Mutating a nanobody against a Micrococcales polyprenyl synthetase family protein

Target sequence: GPQAASDIEAAGLPLGEAFQLRDDVLGVFGDPAVTGKPAGDDLREGKRTVVVARTLALLPDAQGPEATVLVSALGNPHLTETEVARVREVIVASGALDAVEQLITDLAVRGHALLDLADLAEPGRGLLTDLAHAAVDRAA

Starting nanobody sequence: EVQLVESGGGLVQAGGSLRLSCVASGITISRRNLAWYRQPPGNERDWVATIGSRSIKYADSVKGRFTVSRDNAKNTLYLQMNSLEPEDTATYYCWDIENKIWGQGTLVTVSS

Modelled complex:
């Protein structure tokens, strides 16, 4: 009914956000052997994801050496593995990765709580539950 | 007002150890995102380590030698530095990521 549809929409928003944030993390930190994509593919594409934006916001100096490493890498199709490793280090050092991982967890917990309140039948409940787990744990 | 005060720096011979302290006021350090940075004389600052709510991460150059910890009761962040090398000579700074506050720094000199 209308309440069940509204409850699905309410749970789906935070779960979808968590899933998208996981994609953003994997686009920089994903293992090529698992993702099937080159390491740091989102960096070469110049994607300004939440991970990238948080890094720039959290770095000590917006025009400092760490920020320069990240900004100069974005959109460079010729990034080497060493350059990708350096960008990953900048993101880690900023605290952005830890902050995004925490946000994914918080969104998944919120989505799960909303699912528990909704009286959903299978397969709808199972699908949304799988989405929540994938957002937290997904490697690819 | 948020303040971070580092201490514990000094002169130490290569192979030695020091423990740096960063005492915080105006914030509670429990689960807070904090970092250690260092600035070698005449050079750009280098990242040393970041402690977040979920994990502690270290620069490759210090892994296995340096350890970050918190003492929530004393509102203090520590950097235990072992197997010090002359290349570790720097002014060490505590950094509050969320408030963007630096401490004043403590000088570590490692002699050969």
């Amino acid at each position: 009914g209308p309440q069940a549809a509204s409850d699905i929409e309410a749970a789906g928003l935070p779960l979808g956000e968590a899933f998208q944030l996981r994609d953003d993390v994997l686009g920089v930190f994903g293992d090529p052997a698992v993702t099937g994509k080159p390491a740091g593919d989102d960096l070469r594409e110049g994607k300004r994801t939440v991970v990238v934006a948080r890094t720039l916001a959290l770095l000590p100096d917006a025009q400092g050496p760490e920020a320069t490493v990240l900004v100069s890498a974005l959109g460079n199709p010729h990034l080497t593995e060493t350059e990708v490793a350096r960008v990953r280090e900048v993101i880690v050092a900023s605290g952005a990765l830890d902050a995004v991982e925490q946000l994914i967890t918080d969104l998944a917990v919120r989505g799960h709580a909303l699912l528990d309140l909704a009286d959903l039948a299978e397969p709808g409940r199972g699908l949304l539950t799988d989405l929540a787990h994938a957002a937290v744990d997904r490697a690819a | 007002e948020v303040q971070l005060v580092e201490s514990g720096g000094g002169l130490v011979q290569a192979g030695g150890s020091l423990r740096l302290s960063c005492v915080a006021s105006g914030i509670t350090i429990s689960r807070r995102n904090l970092a250690w940075y260092r600035q070698p004389p005449g050079n750009e600052r280098d990242w040393v380590a970041t402690i977040g709510s979920r994990s502690i991460k270290y620069a490759d150059s210090v892994k296995g030698r340096f350890t970050v910890s918190r003492d929530n009761a004393k509102n203090t962040l520590y950097l235990q530095m072992n197997s010090l090398e002359p290349e570790d000579t720097a002014t060490y700074y505590c950094w509050d990521i969320e408030n963007k506050i630096w401490g004043q720094g403590t000088l570590v000199t490692v002699s050969s």

The site comprised the target's helical residues A57, L58, E89, V92, A93, S94, D98, A99, E101 and Q102, together with loop residues L59, P60 and G95. The binder's CDR3 and framework residues Y37, W95 and W102 surrounded the target's A57 to P60 stretch, while CDR2 and framework W47 covered the region from E89 to T105. Numbering is sequential along each chain and follows no antibody scheme.

Every structure and outcome here was computed, by comparing modelled interfaces, and none was measured. Each candidate added mutations to the running best, initially the starting nanobody.

In the S55I variant, the binder's predicted hold on the target was weaker. The CDR2 serine had only grazed target D98, whereas isoleucine lay against L97, D98 and E101 and formed a backbone hydrogen bond to D98. Binder N33 gained contact with target G95, and binder R54 gained a salt bridge to E101 but stopped resting against D98 and Q102. The extra contacts may not have repaid that rearrangement.

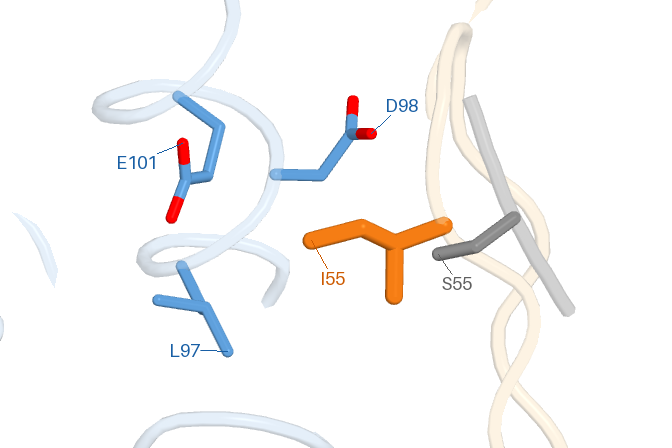
S55I beside target L97, D98 and E101, with the old side chain gray, the new one orange and target residues blue. Each close-up shows one of several predicted models, with close polar atoms joined by dashes; only those that persist from model to model count as bonds in the text.

The complex formed with the binder bearing K100R was predicted to be about as tight as with the running best. The CDR3 lysine had hydrogen-bonded to the backbone of target A57 and L59 and leaned on L58. Arginine kept those bonds and added one to the P60 backbone, but lost the L58 packing. Either long, positive side chain seemed able to serve these backbone oxygens.

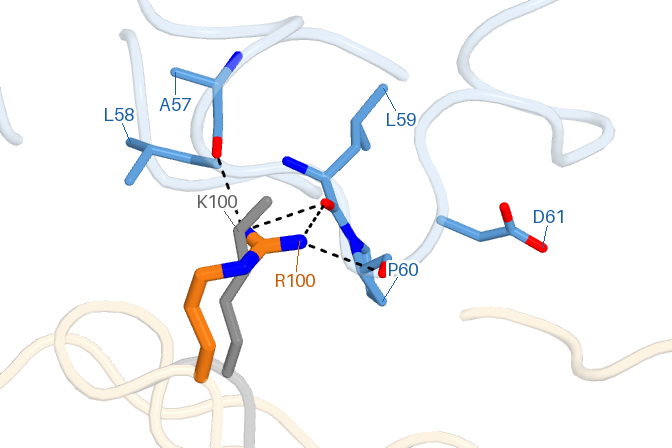
K100R beside target A57 through D61.

In terms of predicted binding, S53D/R54S was neither a gain nor a loss. Binder S53 had hydrogen-bonded to target D98 and Q102, while R54 had lain along D98, E101 and Q102 and bonded to D98 and T105. Aspartate merely brushed Q102, and the new serine made no lasting contact. The contacts did not explain why so much could be lost so cheaply.

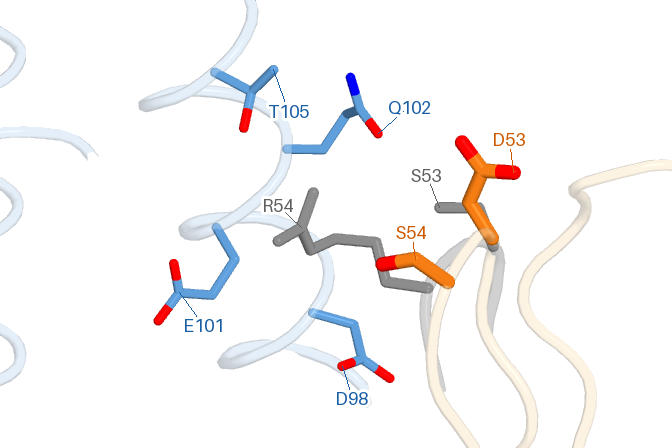
S53D/R54S beside target D98, E101, Q102 and T105.

In the T50P/K100R variant, the modelled hold was far weaker, and the binder could not be placed reliably. Binder T50, in CDR2, had hydrogen-bonded to the backbone of target A93. Since K100R alone had been tolerated, suspicion fell on proline, which lacks a hydroxyl and constrains the backbone.

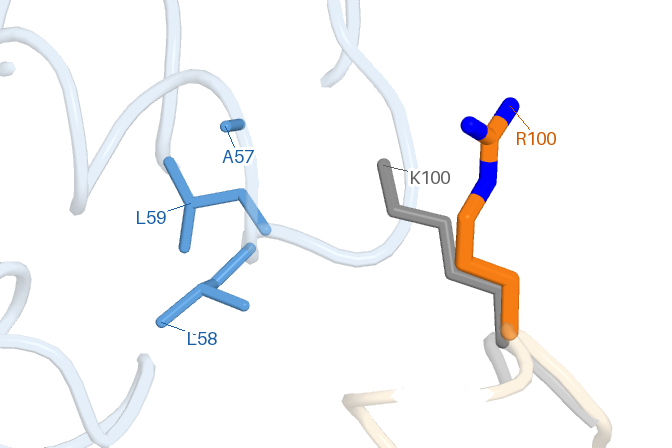
K100R near target A57, L58 and L59, with the variant overlaid on the earlier pose.

With T50A, the complex was expected to be far looser than with the running best, and no dependable binding geometry emerged. Alanine cannot offer the target's A93 backbone a hydroxyl, and it also fills less space than threonine. Either loss could have mattered.

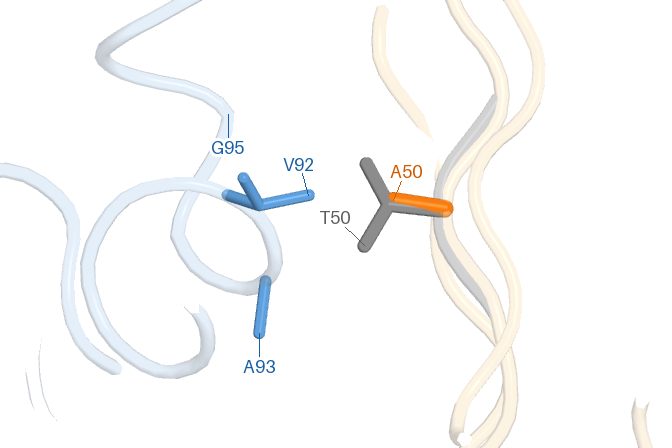
T50A near target V92, A93 and G95, overlaid on the earlier pose.

For predicted binding, K100V was a large step backward, leaving the binder's position uncertain. Valine is short and has no side-chain hydrogen-bond donor, so it presumably could not replace lysine's bonds to the backbone of target A57 and L59.

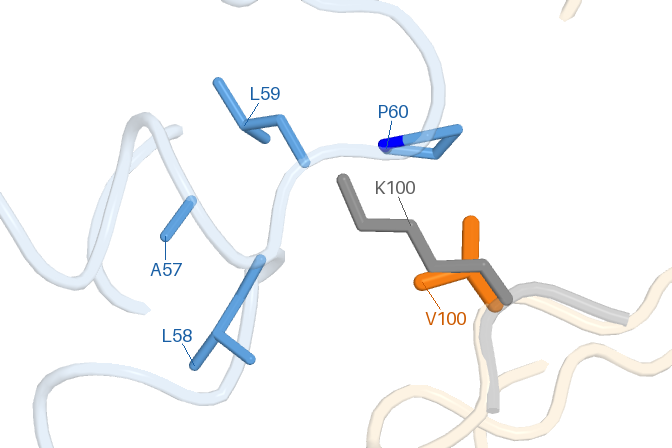
K100V near target A57 through P60, overlaid on the earlier pose.

The R54Y/K100Y variant had a much weaker computed grip, with no trustworthy placement. Rigid, uncharged rings replaced the flexible binder side chains that had reached target E101 and T105 on one side and the A57 and L59 backbone on the other. Earlier candidates made position 100 the likelier culprit, but neither tyrosine was tested alone.

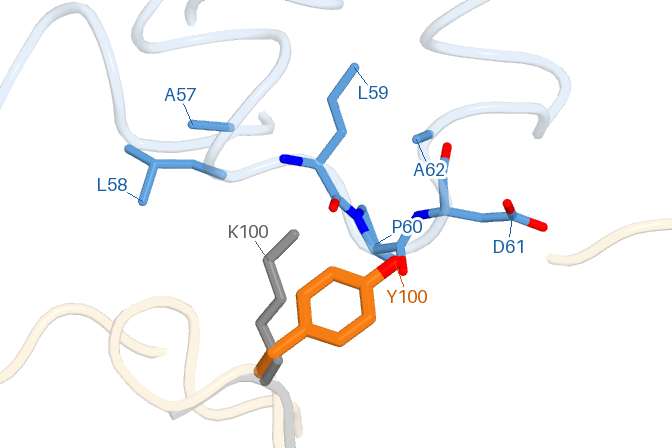
K100Y near target A57 through A62, overlaid on the earlier pose.

The complex bearing T50I/K100V was likewise predicted to be far looser, and its arrangement was unresolved. Both mutations removed side-chain donors from positions that had bonded to target backbone. K100V had been damaging by itself, so this candidate said little about isoleucine.

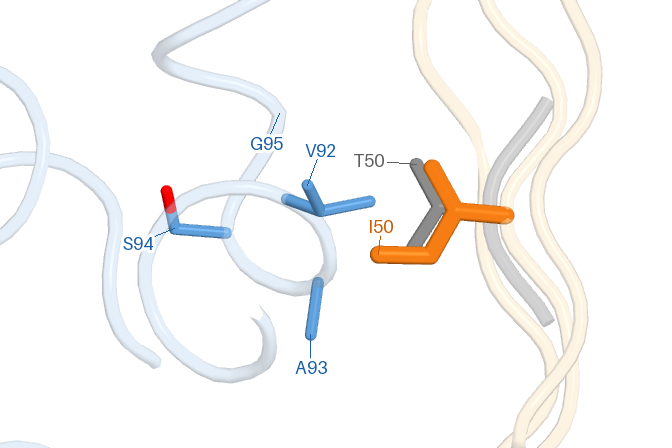
T50I near target V92 through G95, overlaid on the earlier pose.

In terms of modelled binding, T50S was a major setback, again without a reliable pose. Serine retains a hydroxyl that could in principle reach target A93. The result suggested that threonine's methyl group also mattered, perhaps by filling space or orienting the hydroxyl.

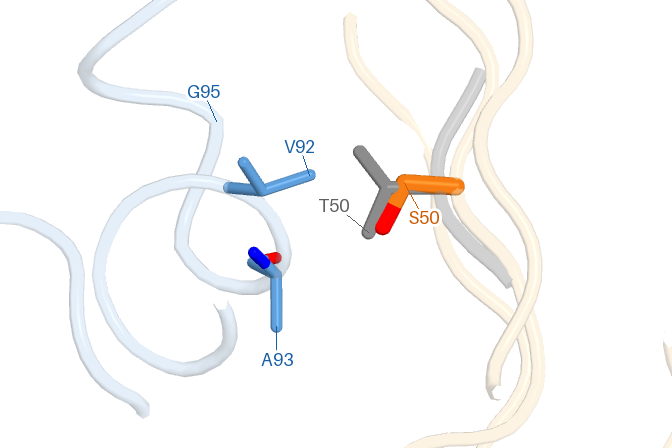
T50S near target V92, A93 and G95, overlaid on the earlier pose.

In the R54Q/S55R variant, the predicted hold was far weaker. Glutamine only skimmed target D98, Q102 and T105, while the new arginine lay against E101 and formed a salt bridge with it. Losing binder R54 had been tolerated in S53D/R54S, so bulk at position 55 may have been the problem, consistent with S55I. The pair did not isolate it.

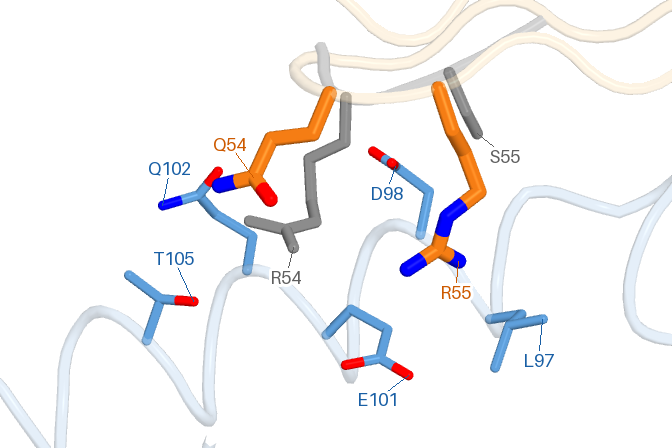
R54Q/S55R beside target L97, D98, E101, Q102 and T105.

With T50V, the modelled complex was far looser and could not be positioned with confidence. Valine has nearly threonine's shape, with a methyl in place of the hydroxyl. Taken with T50S, this suggested that the spot beside target A93 needed both the branched shape and the hydrogen bond.

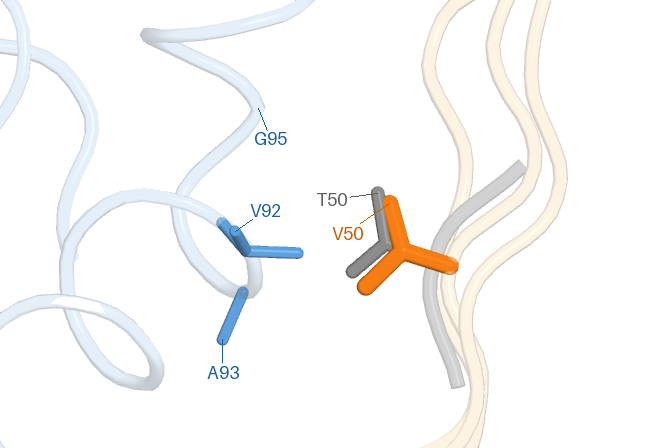
T50V near target V92, A93 and G95, overlaid on the earlier pose.

For predicted binding, G52S/W95Y was a large step backward, with no credible pose. Binder G52 had sat at the edge of contact with target D98, and binder W95 had rested on target P60. Serine might have crowded CDR2, or tyrosine might have offered the proline too small a ring surface; the two could not be separated.

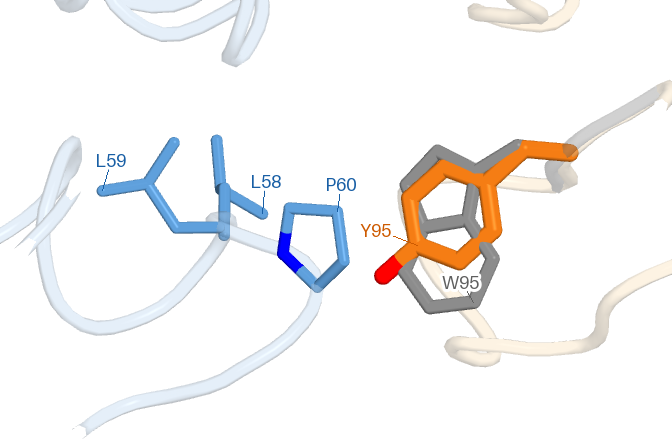
W95Y near target L58, L59 and P60, overlaid on the earlier pose.

In the S53A/R54I variant, the binder's predicted hold was stronger. Both positions kept their backbone hydrogen bonds to target D98, and isoleucine still lay against E101, but the side-chain bonds to D98, Q102 and T105 disappeared. Those bonds may have been worth little, since polar groups must shed water to form them. Neither mutation could be credited alone, and the pair became the running best.

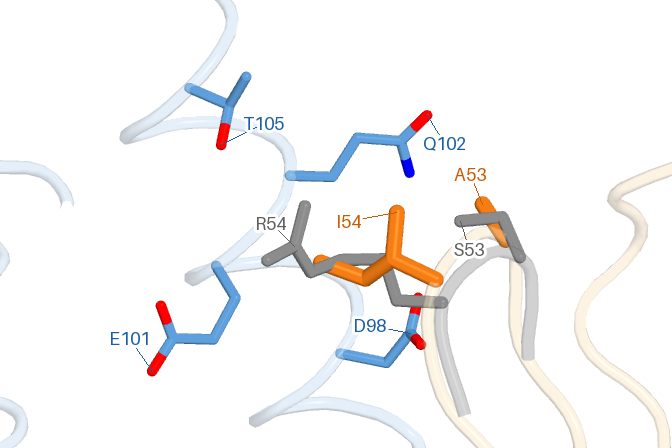
S53A/R54I beside target D98, E101, Q102 and T105.

Adding R31Y gave a complex expected to be far looser than the new running best, with the binder's placement in doubt. In that design, CDR1 residue R31 had hydrogen-bonded to target Q102. The loss of this bond or the intrusion of a stiff ring could have been responsible.

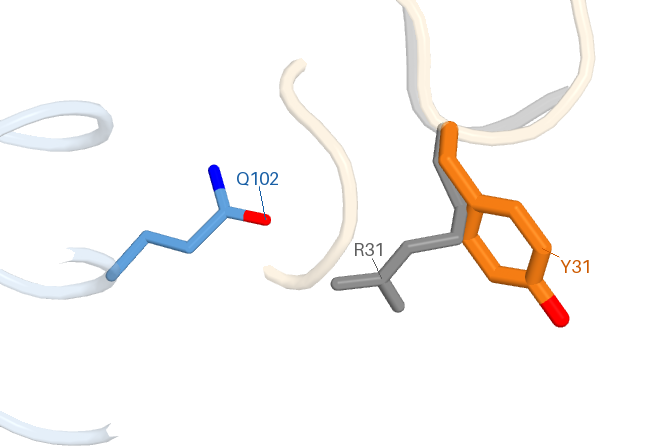
R31Y near target Q102, overlaid on the earlier pose.

In terms of predicted binding, N33R was an improvement over the running best. The CDR1 asparagine had hydrogen-bonded to the backbone of target G95. Arginine instead stretched along G95, D98 and A99, forming a salt bridge with D98 and a hydrogen bond with Q102. Binder A53 also settled against Q102, and binder I97 against target S94. Arginine's length and charge plausibly suited this acidic stretch, and N33R was carried forward with S53A/R54I.

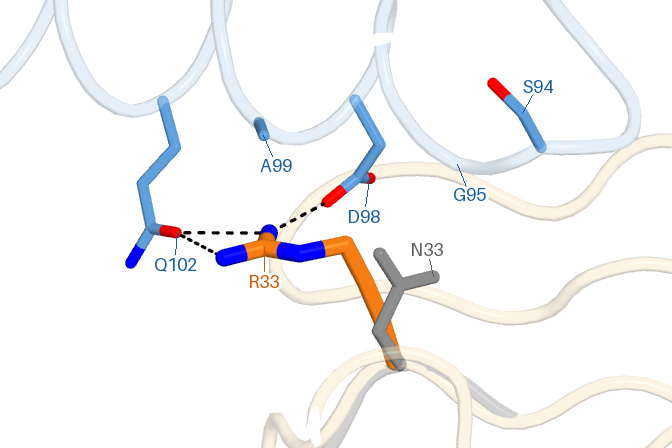
N33R beside target S94, G95, D98, A99 and Q102.

In the R33K/G52N variant, the computed hold was far weaker, and no reliable pose was found. Lysine kept the charge but lacked the broad guanidinium group suited to engaging target D98 and Q102 together. Asparagine added bulk at binder position 52, close to D98. Either could have caused the decline.

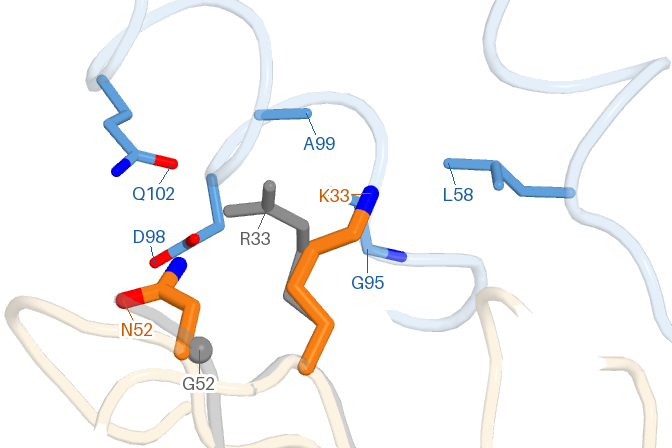
R33K/G52N near target L58, G95, D98, A99 and Q102, overlaid on the earlier pose.

The complex bearing R31T was predicted to be essentially no different from the running best. With R33 present, binder R31 only grazed target Q102, and threonine made no persistent contact. R31 appeared dispensable here, though R31Y had been tested before N33R and was not directly comparable. R31T was not kept.

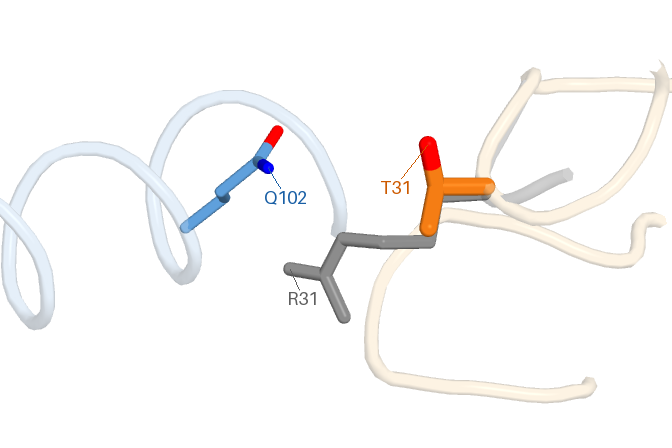
R31T near target Q102.

The best design overall carried N33R/S53A/R54I. It had a confidently modelled interface and was predicted to bind far better than the starting nanobody.

Final nanobody sequence: EVQLVESGGGLVQAGGSLRLSCVASGITISRRRLAWYRQPPGNERDWVATIGAISIKYADSVKGRFTVSRDNAKNTLYLQMNSLEPEDTATYYCWDIENKIWGQGTLVTVSS

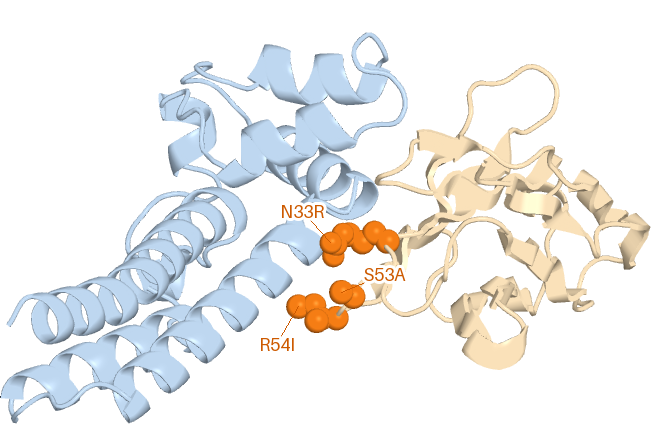
The final complex, with the target pale blue, the binder pale orange and the side chains at N33R, S53A and R54I as orange spheres.

For this target, the predictions favored two binder residues that bond to its backbone: threonine at 50 facing A93, and lysine or arginine at 100 facing A57 and L59. They also favored arginine at binder position 33, engaging target D98 and Q102. Alanine at 53 and isoleucine at 54 worked as a pair, with their backbones and binder S55 bonding to D98. Around these, binder W95 and W102 covered target P60, binder W47 covered E89, V92 and A93, binder K57 met V92, and binder I97 met L58 and S94, although none of these was mutated alone.

The predictions argued against replacing binder T50, even with serine or valine, and against a short hydrophobic residue at 100, bulk at 55 or tyrosine at 31. Keeping binder G52 looked prudent, though it changed only in pairs. Added contacts did not reliably improve predicted binding, so the favored approach was to preserve the bonds to the target's backbone and supply a well-placed positive charge beside its D98.